# Shaping a minibinder for an ANTAR domain protein

Our starting design is a 73-residue minibinder with three helices, aimed at an ANTAR domain-containing protein from an unclassified Aureimonas.

Target sequence: MANLSHDGEVLDAHMTAHLVALLALVRCLEENGSLRPGQYADALHMAMESGRRDLSDMTLAMLHGIREATLA

Starting binder: SLEEIFKGMSEKELEKVKKNMEAISKAIEILLKLVEEAGKKGKSDKLEAIIKILKDLKEDADNMLKILEAFLS

Co-folded model of the target and the binder:
């Protein structure tokens, strides 16, 4: 039975909503001067380096993708 | 409910969701710390509102992770 992919898609949409909200907040903060451009991207990079032995490759890849999205 | 959805998912799908959610939770935490630091320099009602939003988002992500860990244990 392959019906489980629908539930996975619902959860992916929920996680995507978190990501969209996060990225919108980053952009608002950079535009209003509360954060410097690139400040969040640099902090993500440092956290990825700190966690490279503790975090899965998939988790690190997603953090990288989030970082890239903030620089676009 | 999250429990009902997770019951219907394979272990591989649950692990993928967990790993993605771990990244999202970490990303929220980092932003929250930066915003809290910015707030120390100059408080504003807008920064405090954003801090509350980020804390709520982090709590929701972490609650999902706790439930996922229980299913994967």
């Amino acid at each position: 039975m392959a019906n489980l992919s629908h539930d996975g898609e619902v959860l992916d949409a929920h996680m995507t909503a978190h990501l969209v909200a996060l990225l919108a907040l980053v952009r608002c903060l950079e535009e209003n001067g509360s954060l410097r451009p690139g400040q969040y991207a640099d902090a993500l990079h440092m956290a990825m380096e700190s966690g490279r032995r503790d975090l899965s490759d998939m988790t690190l890849a997603m953090l990288h993708g989030i970082r890239e999205a903030t620089l676009a | 409910s999250l429990e009902e959805i997770f019951k219907g998912m394979s272990e591989k799908e649950l692990e993928k969701v967990k790993k993605n959610m771990e990244a999202i939770s970490k990303a929220i935490e980092i932003l929250l710390k930066l915003v809290e630091e910015a707030g120390k320099k100059g408080k504003s009602d807008k920064l405090e509102a954003i801090i509350k939003i980020l804390k709520d988002l982090k709590e929701d992500a972490d609650n999902m992770l706790k439930i996922l860990e229980a299913f994967l244990s």

The binder's second helix makes most of the contact, laying Ile24, Ile30 and Leu31 on a largely hydrophobic surface. Its first helix meets target Leu11, while Asp60 in the third hydrogen-bonds to target His14 and His18.

All structures and binding outcomes here are computed, not measured. Each design mutates the best binder so far, which we call the template.

## 1. Positions 6, 24 and 64

What is your call on Phe6Asp/Ile24Val/Met64Ser: keep, cut or indifferent? Indifferent; predicted binding is flat, so the template stays.

Asp6 gives up target Leu11, Val24 holds target Met15 and His18 but loses Met62, and Ser64 only grazes target His14. New contacts elsewhere, including binder Ile28 against target Leu22, may compensate.

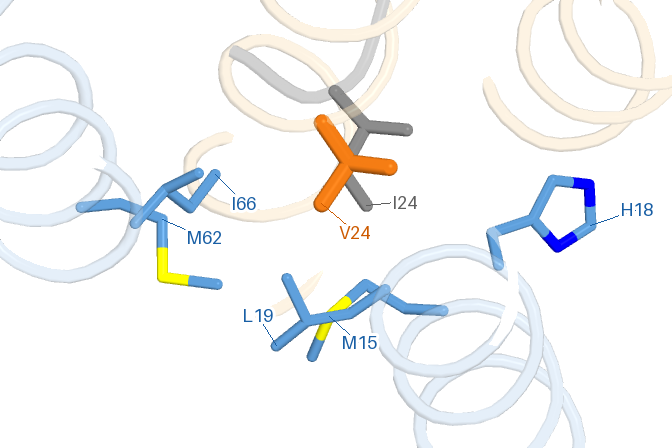
Ile24Val near target Met15, His18 and Met62, with the old side chain gray, the new one orange and target residues blue. Throughout, dashed lines are the polar contacts of just the one model drawn; the text counts only contacts that most of the models share.

## 2. Positions 24, 28 and 31

Would swapping the template for Ile24Gln/Ile28Ser/Leu31Ile improve our binder? No, the prediction is a setback.

Gln24 hydrogen-bonds to target His18 and the Met15 backbone, but no longer packs against Met15 or Met62. Ile31 loses target Leu22, and position 28 remains marginal. The new hydrogen bonds may not repay the lost hydrophobic burial.

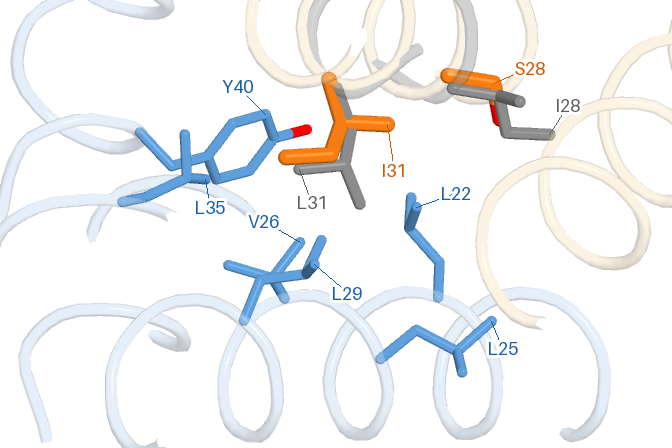
Leu31Ile and Ile28Ser near target Leu22, Val26, Leu29 and Tyr40.

## 3. Positions 6, 9 and 23

Say we engineer in Phe6Ile/Met9Tyr/Ala23Asn. Gain, loss or no real change? A large predicted loss.

Ile6 hardly reaches target Leu11, though Tyr9, in a loop, adds backbone hydrogen bonds to target Gly8 and Leu11. Asn23 hydrogen-bonds to target Thr59 but loses Leu63, while binder Lys19 loses target Ser56 and its backbone hydrogen bond to Thr59. Perhaps asparagine crowds the helices apart.

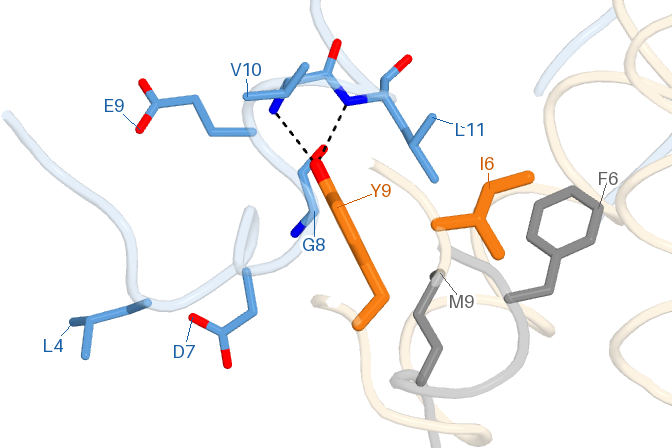
Met9Tyr and Phe6Ile beside target Asp7, Gly8 and Leu11.

## 4. Positions 5, 27 and 31

Do we keep Ile5Arg/Ala27Ser/Leu31Phe, cut it or shrug? Cut; modelled binding is far worse.

Arg5 forms a salt bridge with target Asp7 but leaves Leu11. Ser27 preserves the backbone hydrogen bond to target Tyr40 and loses Ile66. Phe31 extends leucine's reach to target Leu25 and Leu35, yet displaces binder Leu34 from the latter. A wider reach need not mean a better fit, though we cannot single out a culprit.

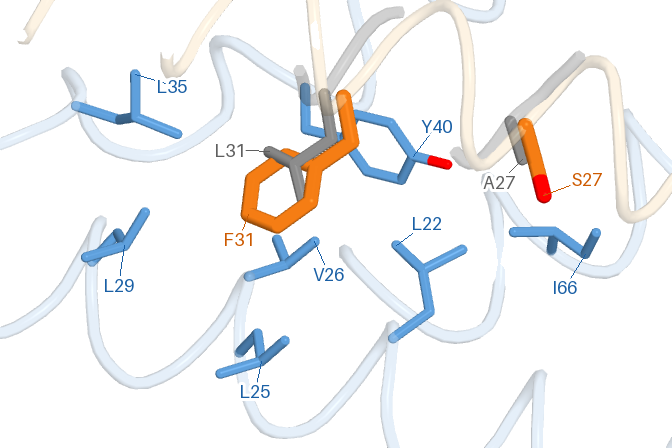
Leu31Phe and Ala27Ser among target Leu22, Leu25, Leu35, Tyr40 and Ile66.

## 5. Positions 23 and 57

Would Ala23Gly/Leu57Met serve us better than the template? Yes, it is a predicted improvement, and both mutations enter the template.

Ala23 rested on target Thr59, Met62 and Leu63, which glycine merely brushes. In the third helix, Leu57 scarcely met target His18, whereas the longer, flexible methionine lies against His18, Ala21 and Leu22. Methionine may fill a gap, glycine may let the helices settle closer, or both.

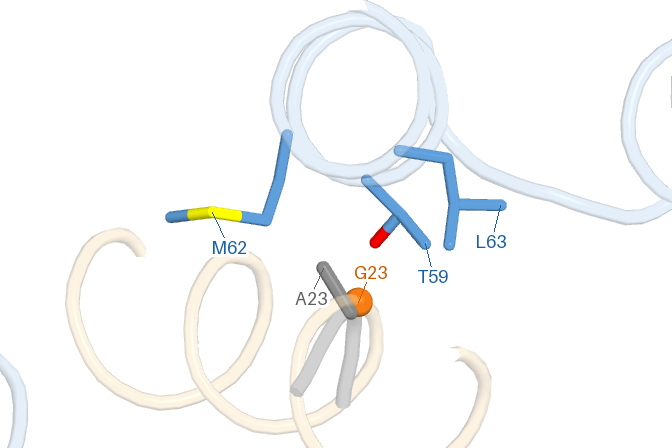
Ala23Gly opposite target Thr59, Met62 and Leu63.

## 6. Positions 19 and 60

Suppose we introduce Lys19Asn/Asp60Trp. Does binding rise, fall or hold? It is predicted to fall.

Asn19 retains target Met58 but loses Ser56 and the backbone hydrogen bond to Thr59. Trp60 covers target His14, Met15 and His18, sacrificing aspartate's hydrogen bonds to the histidines. Extra bulk seems a poor substitute for these polar links.

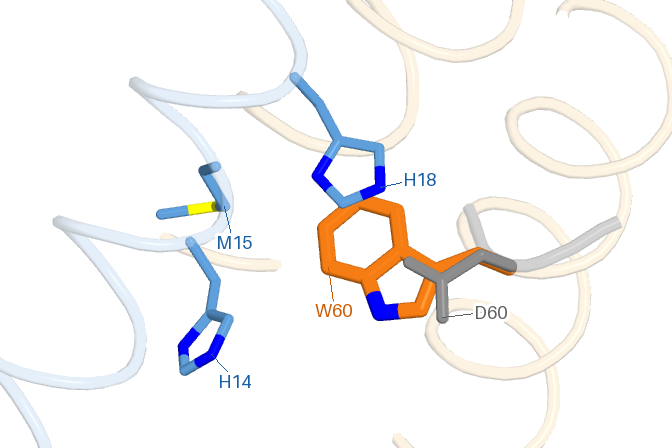
Asp60Trp against target His14, Met15 and His18.

## 7. Positions 6, 24 and 53

What is your verdict on Phe6Leu/Ile24Val/Ile53Leu? Cut; expected binding worsens.

Leu53 firms up a faint contact with target Leu25, but Leu6 slips from target Leu11 and Val24 loses target His18. Binder Lys19 also releases target Ser56 and Thr59. Since Ile24Val appeared in the neutral first design, valine alone is not an established cause.

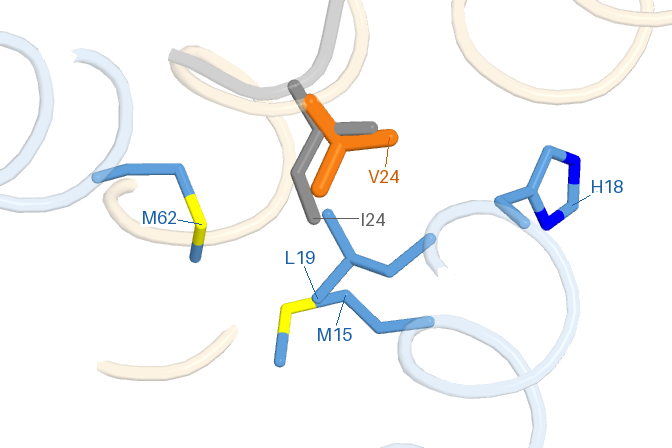
Ile24Val beside target Met15, His18, Leu19 and Met62.

## 8. Positions 5 and 30

Is Ile5Val/Ile30Val a step up from the template? No, the prediction is a lateral move, and we leave it behind.

Val5 keeps target Asp7 and exchanges Val10 for Leu11. Val30 loses target Ala47 but still meets Tyr40, Ala43 and Leu44. Both sites stay hydrophobic, which may be why trimming is tolerated.

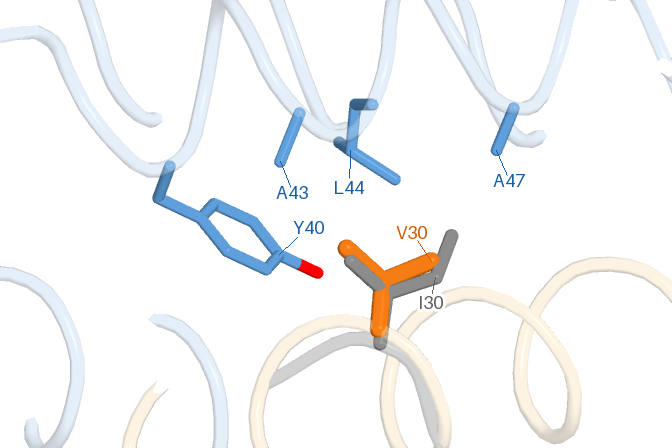
Ile30Val facing target Tyr40, Ala43, Leu44 and Ala47.

## 9. Positions 6, 20 and 64

If we build Phe6Ile/Asn20Leu/Met64Ile, do we gain or lose? Neither; computed binding holds, and so does the template.

Leu20 meets the same target residues as asparagine: Met15, Met58 and Met62. Ile6 and Ile64 withdraw from target Leu11, and Ile64 from His14 too. Leucine's hydrophobicity should suit the methionines and might offset those losses.

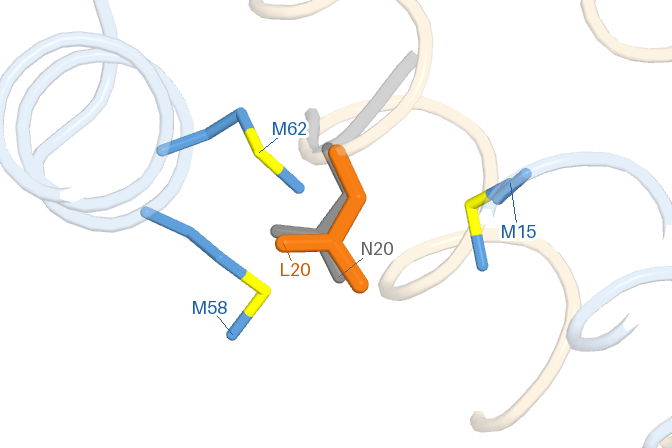
Asn20Leu among target Met15, Met58 and Met62.

## 10. Positions 24 and 28

Should Ile24Trp/Ile28Val stay or go? It goes; predicted binding weakens.

Trp24 reaches target Leu22 and Ile66 but abandons Met15 and Met62, while position 28 remains on the fringe. Binder Phe6 and Leu31 also lose target Leu11 and Leu29, respectively, suggesting that the large ring disturbs how the binder sits.

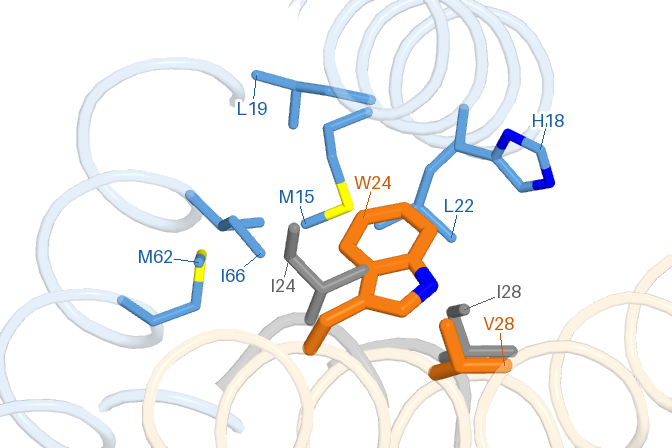
Ile24Trp and Ile28Val near target Met15, Leu22, Met62 and Ile66.

## 11. Positions 21 and 26

Would trading the template for Met21Trp/Lys26Asn help? No, modelled binding is about equal, so we make no trade.

Trp21 spreads from target Met15 onto His14 and His18, although binder Ile24 loses His18. The shorter Asn26 largely gives up lysine's contact with target Leu63. These changes may cancel.

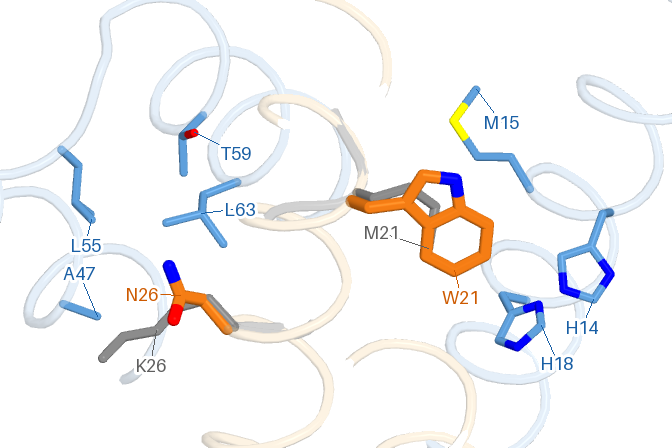
Met21Trp and Lys26Asn with target His14, Met15, His18 and Leu63.

## 12. Positions 5 and 28

Say we install Ile5Val/Ile28Phe. Better, worse or level? Level in the prediction, leaving the template unchanged.

Val5 holds only target Asp7. Phe28 turns glancing contacts with target His18 and Leu22 into real packing, but binder Met57 loses Leu22. The ring may simply take over surface that was already covered.

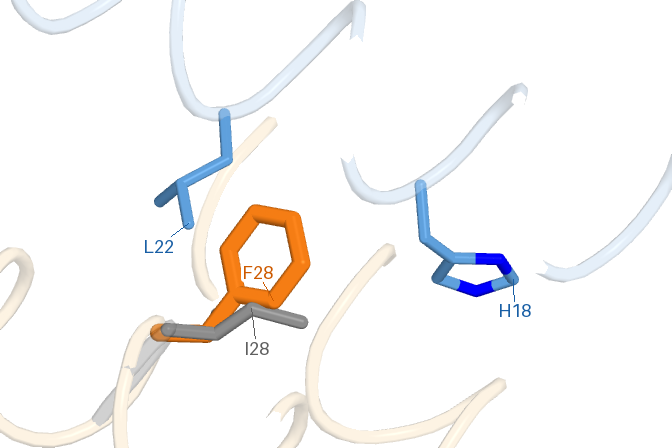
Ile28Phe beside target His18 and Leu22.

## 13. Positions 16 and 27

How do you call Lys16Leu/Ala27Gln? Cut; predicted binding drops sharply.

Leu16 mostly lets go of target Met58. Gln27 keeps alanine's contacts with target Tyr40 and Ile66 and adds a hydrogen bond to the Met62 backbone, yet binder Lys19 loses target Ser56 and Thr59. As with serine earlier, a larger, polar residue may sit badly at 27, though neither was tried alone.

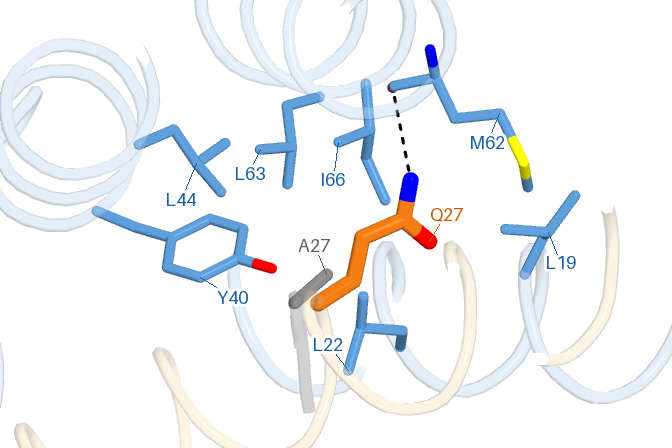
Ala27Gln among target Tyr40, Met62 and Ile66.

## 14. Positions 6 and 23

Would Phe6Ile/Gly23Lys improve on the template? No, it is a major predicted setback.

Ile6 leaves target Leu11. Lys23 lies along target Met58 and Met62, where glycine had little contact, but binder Lys16 loses Met58 and Lys19 loses target Ser56 and Thr59. Phe6Ile was tolerated in design 9, so suspicion falls on a long, charged side chain wedged between helices.

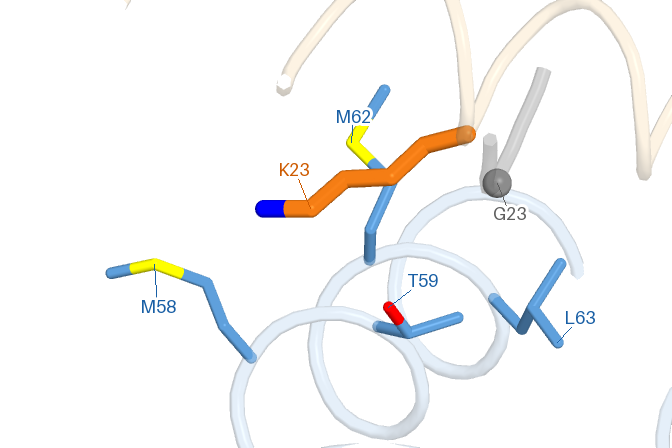
Gly23Lys against target Met58, Thr59, Met62 and Leu63.

## 15. Positions 22, 26 and 64

Suppose we make Glu22Thr/Lys26Ile/Met64Phe. Gain, loss or no real change? A predicted gain, and all three mutations join the template.

Thr22 settles onto target Thr59, which glutamate only skimmed. Ile26 keeps target Leu63 and adds Leu55, while Phe64 retains methionine's contacts with target Leu11 and His14. Replacing charged residues with compact, uncharged ones plausibly suits this leucine-rich edge, but the credit belongs to the set.

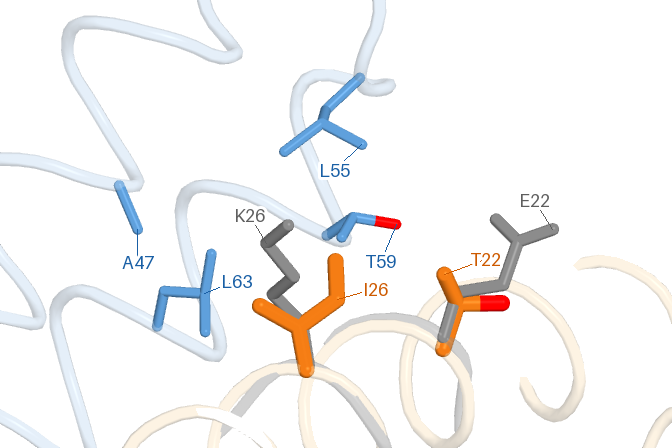
Lys26Ile and Glu22Thr facing target Leu55, Thr59 and Leu63.

## 16. Positions 23 and 46

Keep, cut or indifferent on Gly23Val/Lys46His? Cut; computed binding worsens.

Lys46 hardly met target Cys28 and Asn32, and histidine makes no lasting contact. Val23 packs against target Thr59, Met62 and Leu63, but binder Lys16 and Lys19 lose the same partners as with asparagine or lysine at 23. Even hydrophobic bulk seems to pry this region open.

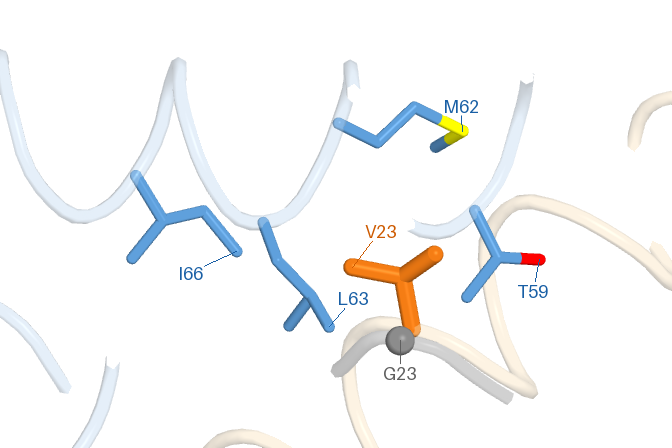
Gly23Val opposite target Thr59, Met62, Leu63 and Ile66.

## What the target wants

The best design comes from design 15 and carries Glu22Thr/Ala23Gly/Lys26Ile/Leu57Met/Met64Phe. It is predicted to bind better than the start, with a confidently modelled interface.

Final binder: SLEEIFKGMSEKELEKVKKNMTGISIAIEILLKLVEEAGKKGKSDKLEAIIKILKDMKEDADNFLKILEAFLS

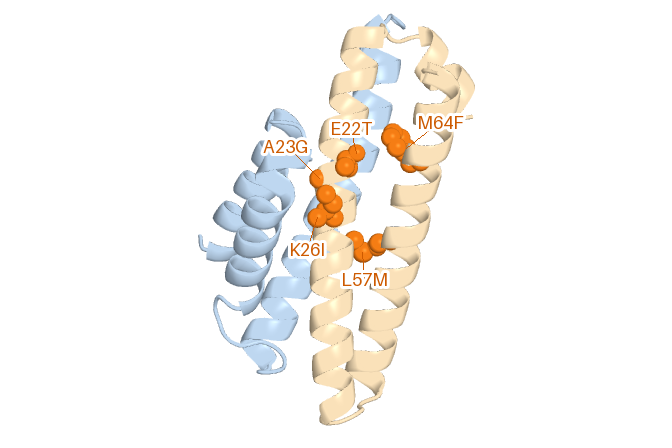
The final complex, with the target pale blue, the binder pale orange and side chains that differ from the start as orange spheres.

Because mutations came in groups, the preferences at single positions are inferences. The predictions favor an aliphatic core on the binder's second helix: Ile24 against target Met15 and Met62, isoleucine or valine at 30 beside target Tyr40, and Leu31 among target Leu22, Val26 and Leu29. Binder positions 23 and 27 do best kept tiny, as glycine and alanine.

Around that core, they favor binder Thr22 and Ile26 near target Thr59 and Leu63, Met57 on target His18, Ala21 and Leu22, and Phe64 on target Leu11 and His14. Preserve binder Lys19's backbone hydrogen bond to target Thr59 and Asp60's hydrogen bonds to the target histidines. Binder positions 5, 6, 20, 21 and 28 appear more forgiving.

The predictions discourage anything larger than alanine at binder positions 23 or 27, large rings at 24, 31 or 60, and new hydrogen bonds bought at the cost of close hydrophobic packing.